User: This site on a DUF306 domain-containing protein from Aeromonadaceae mixes greasy side chains with histidines, alanines and glycines. How does an antibody Fv cover such a surface while satisfying its polar groups?

Target: MSFLQIELTQGNINQGHFYLQDCHHFFPAACLGGKNKSLAGVSVSVMFDGTGESVETDIDATKRLFRGARGQSKRFLSFFNCKAGDTIYIQQDVSGNYRVSTRKPQ

Starting Fv: VH: EVQLVESGGGLVQPGGSLRLSCAASGFTIFKSDMHWVRQAPGKGLEWVAYIKASADLIDYADSVKGRFTISADTSKNTAYLQMNSLRAEDTAVYYCAREEVDRSRKLPFGAAYWGQGTLVTVSS VL: DIQMTQSPSSLSASVGDRVTITCRASQDVNKYLAWYQQKPGKAPKLLIYSASNLQSGVPSRFSGSGSGTDFTLTISSLQPEDFATYYCQQIMGVVYTFGQGTKVEIK

Reply: It must balance packing against hydrogen bonding. All structures and outcomes here are predicted, not measured. Numbering is sequential along each chain; binder residues are marked VH or VL, and unmarked ones are the target's.

User: In the starting design, VH K52 hydrogen-bonds to the A29 and L32 backbone, while VL V94 bonds backbone to backbone with H24 and rests against H24 and A29. How do VH K52I and VL V94L alter the interaction?

Reply: The predicted interaction is greatly diminished. No reliable pose emerges, so the cause is uncertain, though isoleucine cannot make lysine's side-chain bonds.

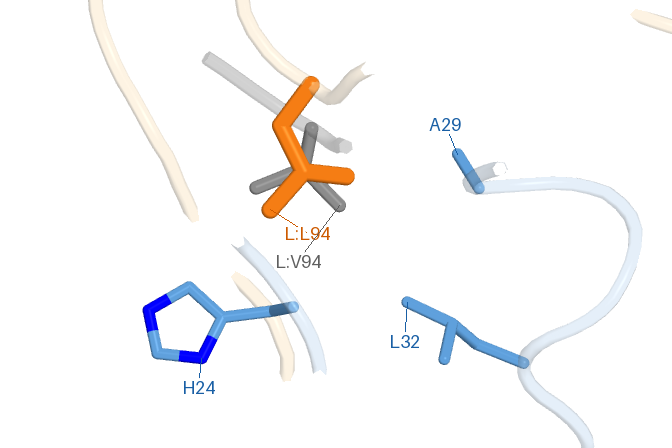
VL V94L near H24, A29 and L32, with the old side chain gray, the new orange and target residues blue. Throughout, dashed lines are the polar contacts of just the one model drawn; the discussion ignores those that don't recur across predictions.

User: VH E99 grazes A29, and VH P108 grazes P28. Verdict on VH E99D with VH P108I?

Reply: Beneficial, by prediction; this candidate becomes the current lead. VH D99 still only grazes A29, but VH I108 packs against P28, and VH R103 gains backbone bonds to A40 and G41. Better nonpolar fit plausibly helps, though neither substitution is isolated.

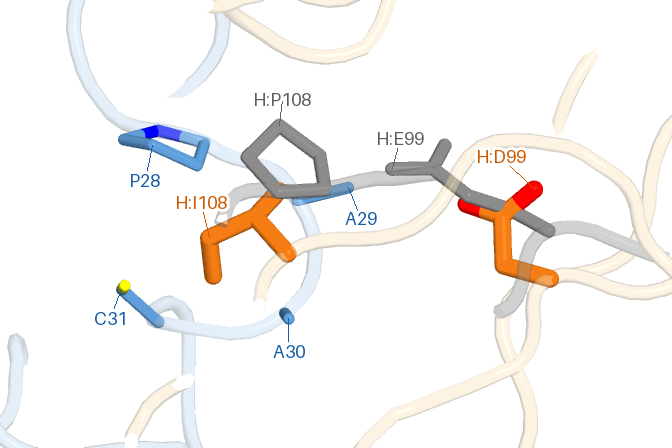
VH P108I and E99D near P28, A29 and A30.

User: VL Y32 lies against P28 and Q92, hydrogen-bonding to the latter. Would VL Y32F, with VL V94L beside H24 and A29, strengthen the grip?

Reply: No, predicted binding stays roughly level, so the current lead stands. Phenylalanine keeps the packing without the bond, and leucine additionally reaches L32. This implicates VH K52I in the earlier loss.

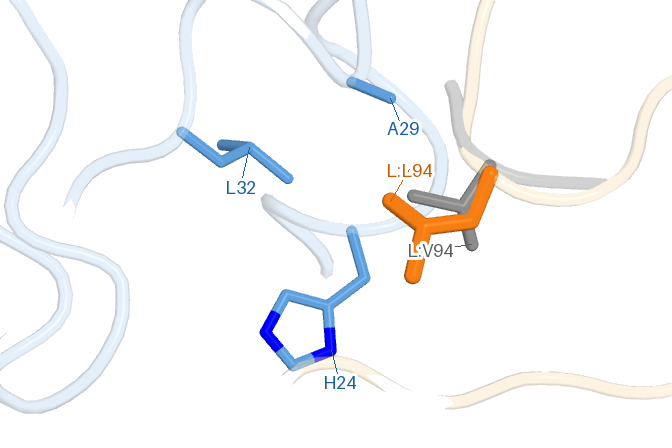
VL V94L near H24, A29 and L32.

User: VH K106 touches V42 and salt-bridges E56; VL N30 bonds to Q92 and the D93 backbone. Suppose VH K106R and VL N30I are introduced?

Reply: Little change is expected. Arginine keeps the bridge and adds S43, while isoleucine packs against Q92 and V94, perhaps offsetting the lost bonds.

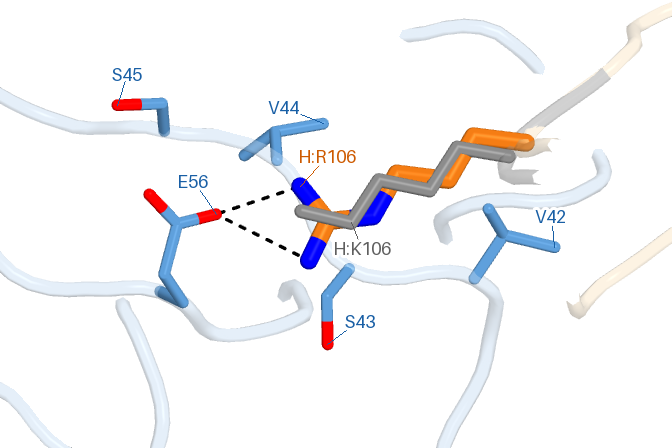
VH K106R near V42, S43 and E56.

User: VH D59 touches H24 and bonds to H25; VH I108 meets P28. What do VH D59N and VH I108E do to the interaction?

Reply: They sharply diminish it in the prediction. Asparagine makes no lasting contact, and glutamate leaves P28 for A30, bonding to its backbone. Burying charge on this nonpolar patch may be costly.

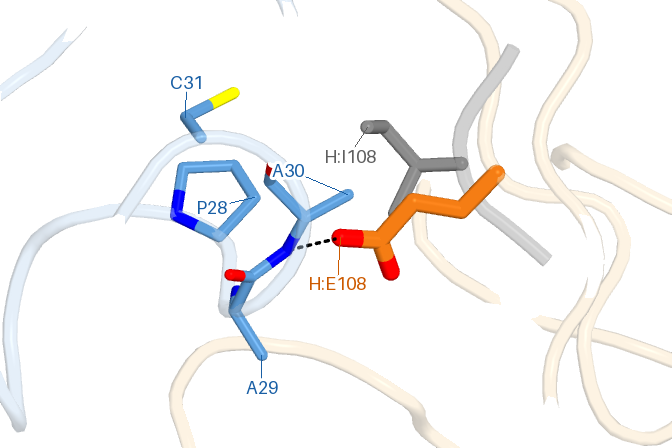
VH I108E near P28, A29 and A30.

User: VH R103 bonds to the A40 and G41 backbone, and VL N30 engages Q92 and D93. Verdict on VH R103A with VL N30S?

Reply: Predicted to be detrimental. Alanine only brushes V42. Serine still bonds to Q92 but loses the packing there and the D93 bond, perhaps being too short.

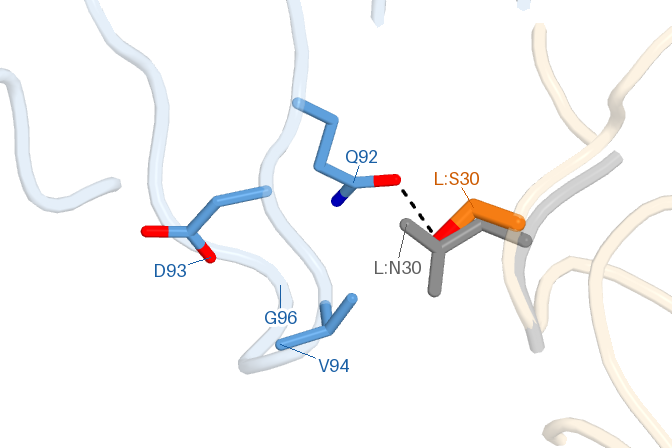
VL N30S near Q92, D93 and V94.

User: VH D33 sits against A29, and VL I91 skims P28. Would VH D33L with VL I91L tighten the grip?

Reply: No, the modelled grip is far weaker. With no trustworthy pose, contacts cannot explain why.

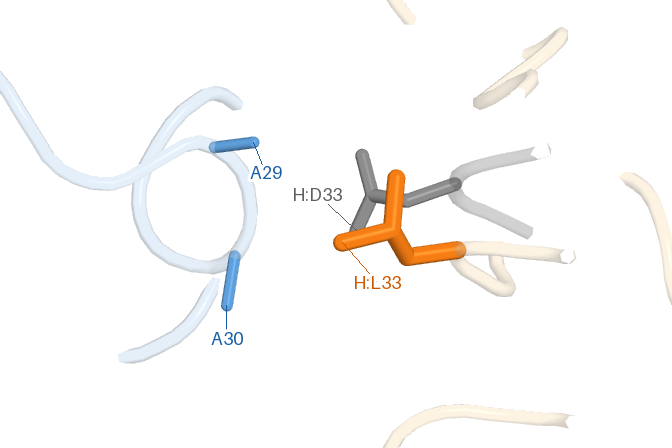
VH D33L near A29 and A30.

User: Suppose VH D33Y, at that A29 contact, is paired with VL V95H, where valine grazes H25?

Reply: Binding is expected to weaken. Histidine still just grazes H25. Tyrosine covers A29 and A30 and bonds to the A30 and L32 backbone, but VH K52 loses both its bonds, suggesting that the ring displaces it.

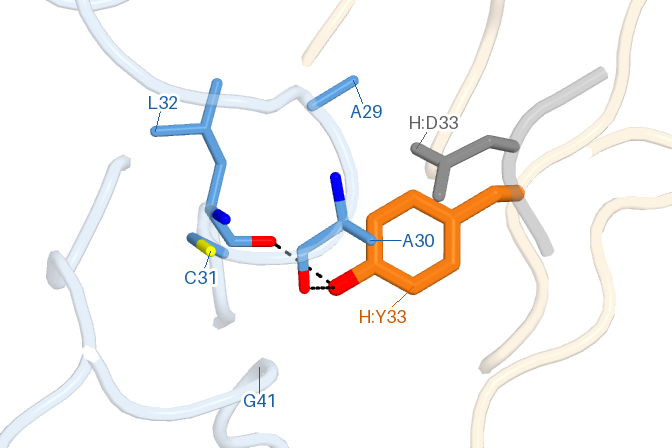
VH D33Y near A29, A30 and L32.

User: VH I108 rests on P28, and VL M92 lightly touches S2, H25, F26 and Q92. How do VH I108R and VL M92R affect the interaction?

Reply: It is greatly diminished, by prediction. VL R92 bonds to S2 and the F26 backbone, but VH R108 merely skims P28 and A29, and VH R103 loses its bonds. Charge again seems ill-suited to the P28 patch.

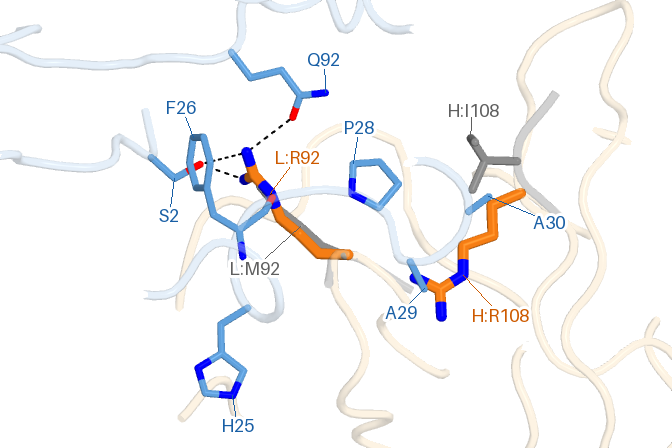
VL M92R and VH I108R near S2, F26 and P28.

User: VH K52 holds the A29 and L32 backbone; VH S54 brushes G34, K35 and L39. Verdict on VH K52A with VH S54Y?

Reply: Strongly detrimental in the prediction. Tyrosine lies against G33, but alanine loses touch with the target. The missing lysine bonds are a likely cause.

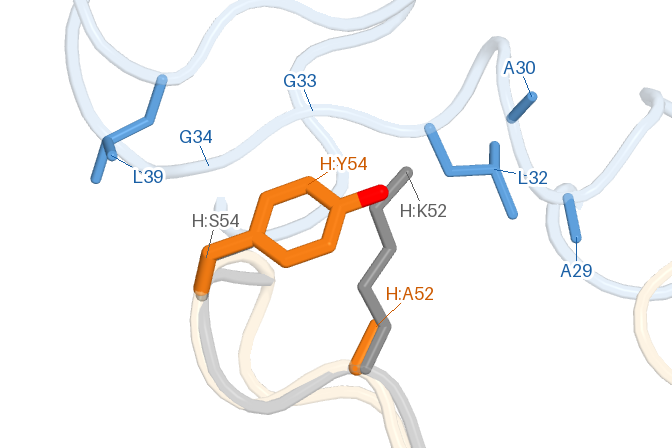
VH S54Y and K52A near A29, L32 and G33.

User: Next to VH S54, VH A55 skims L32, G33, G34, A61 and T62. Would VH S54N with VH A55E strengthen the grip?

Reply: No, the predicted grip weakens greatly. Asparagine only brushes L39, glutamate finds no stable partner, and contacts with H25, A30 and Q92 slip elsewhere. This turn may need small residues.

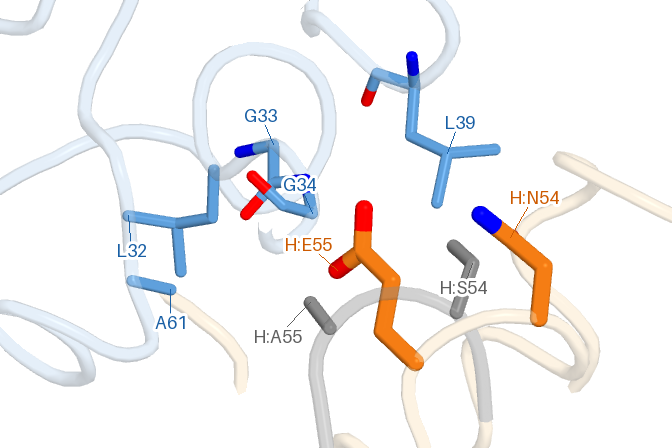
VH A55E and S54N near G33, G34 and L39.

User: VH F30 grazes L39, and VH Y50 rests on A29. What happens with VH F30L and VH Y50M?

Reply: Probably little change in computed binding. Leucine settles against L39, perhaps compensating as methionine leaves the target. The bond from VH D59 to H25 also disappears, so it seems dispensable.

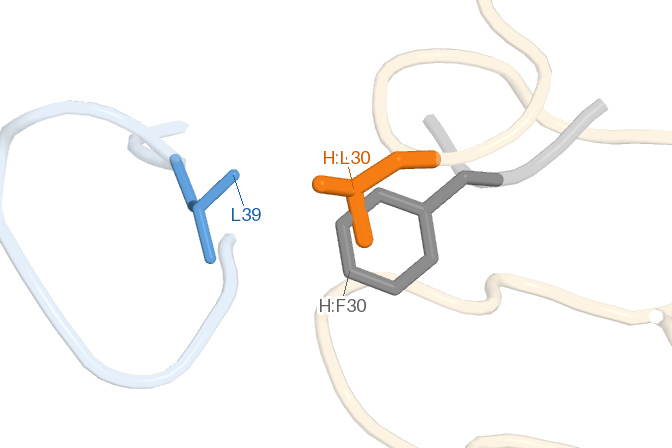
VH F30L near L39.

User: VH D59 contacts H24 and H25, and VL G93 bonds backbone to backbone with F27. How do VH D59G and VL G93V alter the interaction?

Reply: The modelled interaction is diminished. VH G59 loses contact, while valine packs against H25 and F26 without the F27 bond. Glycine at VL 93 may allow the close approach that bond requires.

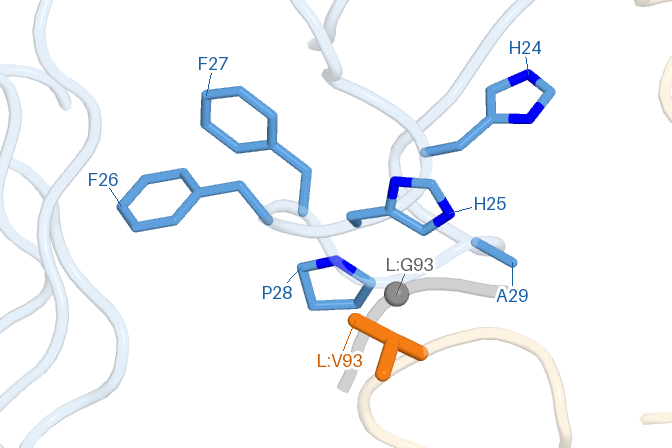
VL G93V near H25, F26 and F27.

User: VH D33 meets A29, and VH R103 holds A40 and G41. Verdict on VH D33F with VH R103Q?

Reply: Predicted to be severely detrimental. Glutamine keeps both backbone bonds and adds V42. Phenylalanine covers A29 and A30, but VH K52 loses its A29 bond, again suggesting crowding.

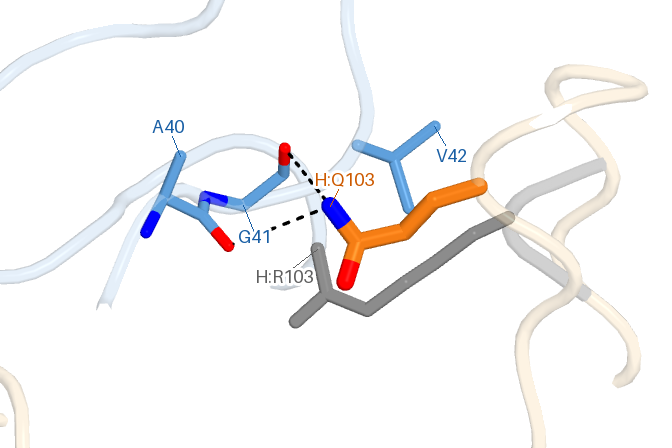
VH R103Q near A40, G41 and V42.

User: VH K52 bonds to A29 and L32, and VL Y32 contacts P28 and Q92. Would VH K52W with VL Y32L improve the grip?

Reply: No, a far weaker grip is predicted, with no dependable pose. Every candidate replacing this lysine fares badly, which suggests it matters, although each carries another substitution.

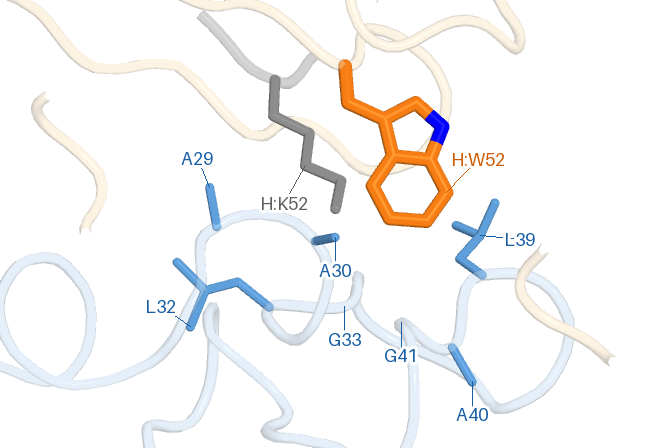
VH K52W near A29, A30 and L32.

User: VL D28 touches M1, and VL M92 skims the area around F26. Suppose VL D28H and VL M92N are introduced?

Reply: Binding is expected to weaken. Histidine keeps M1, asparagine makes only glancing contacts, and VL Y32 loses its Q92 bond. That bond seemed expendable earlier, so the contacts offer no clear explanation.

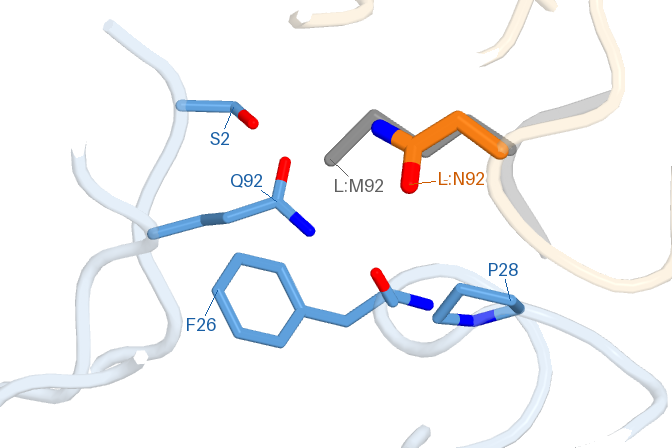
VL M92N near F26, P28 and Q92.

User: VH R103 bonds to A40 and G41; VL V94 lies against H24 and A29. What do VH R103A and VL V94I do to the interaction?

Reply: They leave it about the same in the prediction. Isoleucine keeps valine's contacts, alanine just brushes V42, and VH K31 gains a bond to the S38 backbone. The arginine looks dispensable, pointing to VL N30S in that earlier decline.

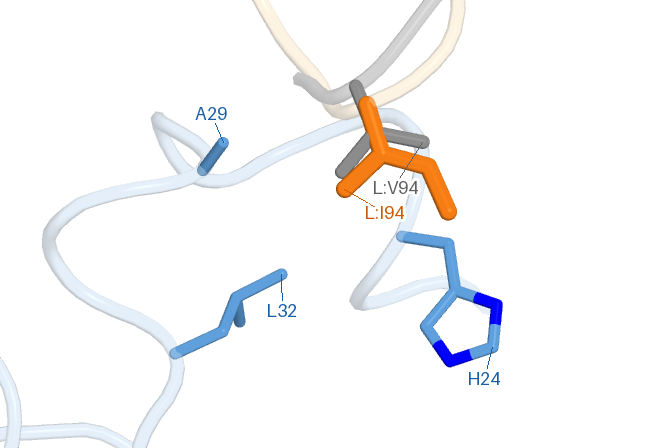
VL V94I near H24, A29 and L32.

User: At those same positions, with the same contacts, verdict on VH R103F with VL V94T?

Reply: Beneficial, by prediction; this candidate becomes the current lead. Phenylalanine packs against G41 and V42, where glycine plausibly leaves room for a flat ring. Threonine keeps valine's shape and contacts while adding another bond to the H24 backbone. Either or both could account for the gain.

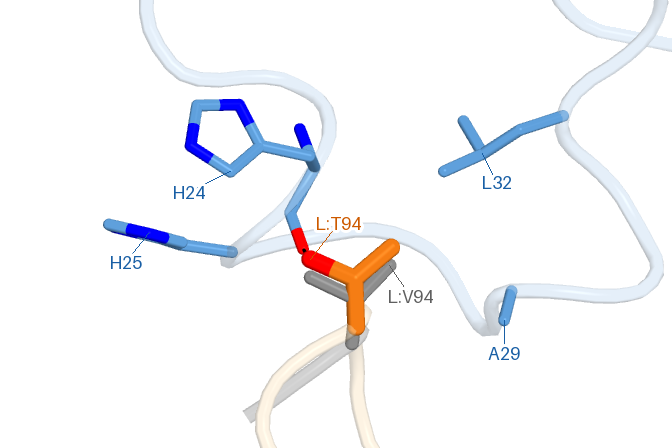
VL V94T near H24, H25 and A29.

User: Which design is best overall, and what does this target want?

Reply: That candidate, carrying VH E99D, VH R103F, VH P108I and VL V94T. Its predicted binding is far better than the start's, with a confidently modelled interface.

Final Fv: VH: EVQLVESGGGLVQPGGSLRLSCAASGFTIFKSDMHWVRQAPGKGLEWVAYIKASADLIDYADSVKGRFTISADTSKNTAYLQMNSLRAEDTAVYYCARDEVDFSRKLIFGAAYWGQGTLVTVSS VL: DIQMTQSPSSLSASVGDRVTITCRASQDVNKYLAWYQQKPGKAPKLLIYSASNLQSGVPSRFSGSGSGTDFTLTISSLQPEDFATYYCQQIMGTVYTFGQGTKVEIK

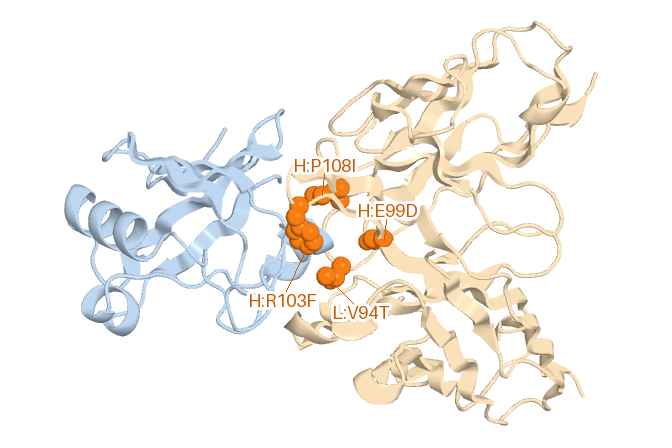
The final complex, with the target pale blue, the binder pale orange and substituted side chains as orange spheres.

The predictions favor a binder that reaches exposed backbone and covers the nonpolar patches beside it. That means lysine at VH 52 for A29 and L32, glycine at VL 93 for F27, and threonine at VL 94 for H24, where aliphatic residues are also tolerated. They favor isoleucine at VH 108 on P28 and A30, and phenylalanine at VH 103 on G41 and V42. Lysine or arginine at VH 106 pairs with E56, a ring at VL 32 covers P28, and asparagine or isoleucine at VL 30 packs against Q92.

Because the substitutions come in pairs, the warnings are inferences: avoid replacing VH K52, placing charge at VH 108, or enlarging VH D33, S54 or A55. Added contacts appear to help little when they cost the backbone bonds along F27 to L32.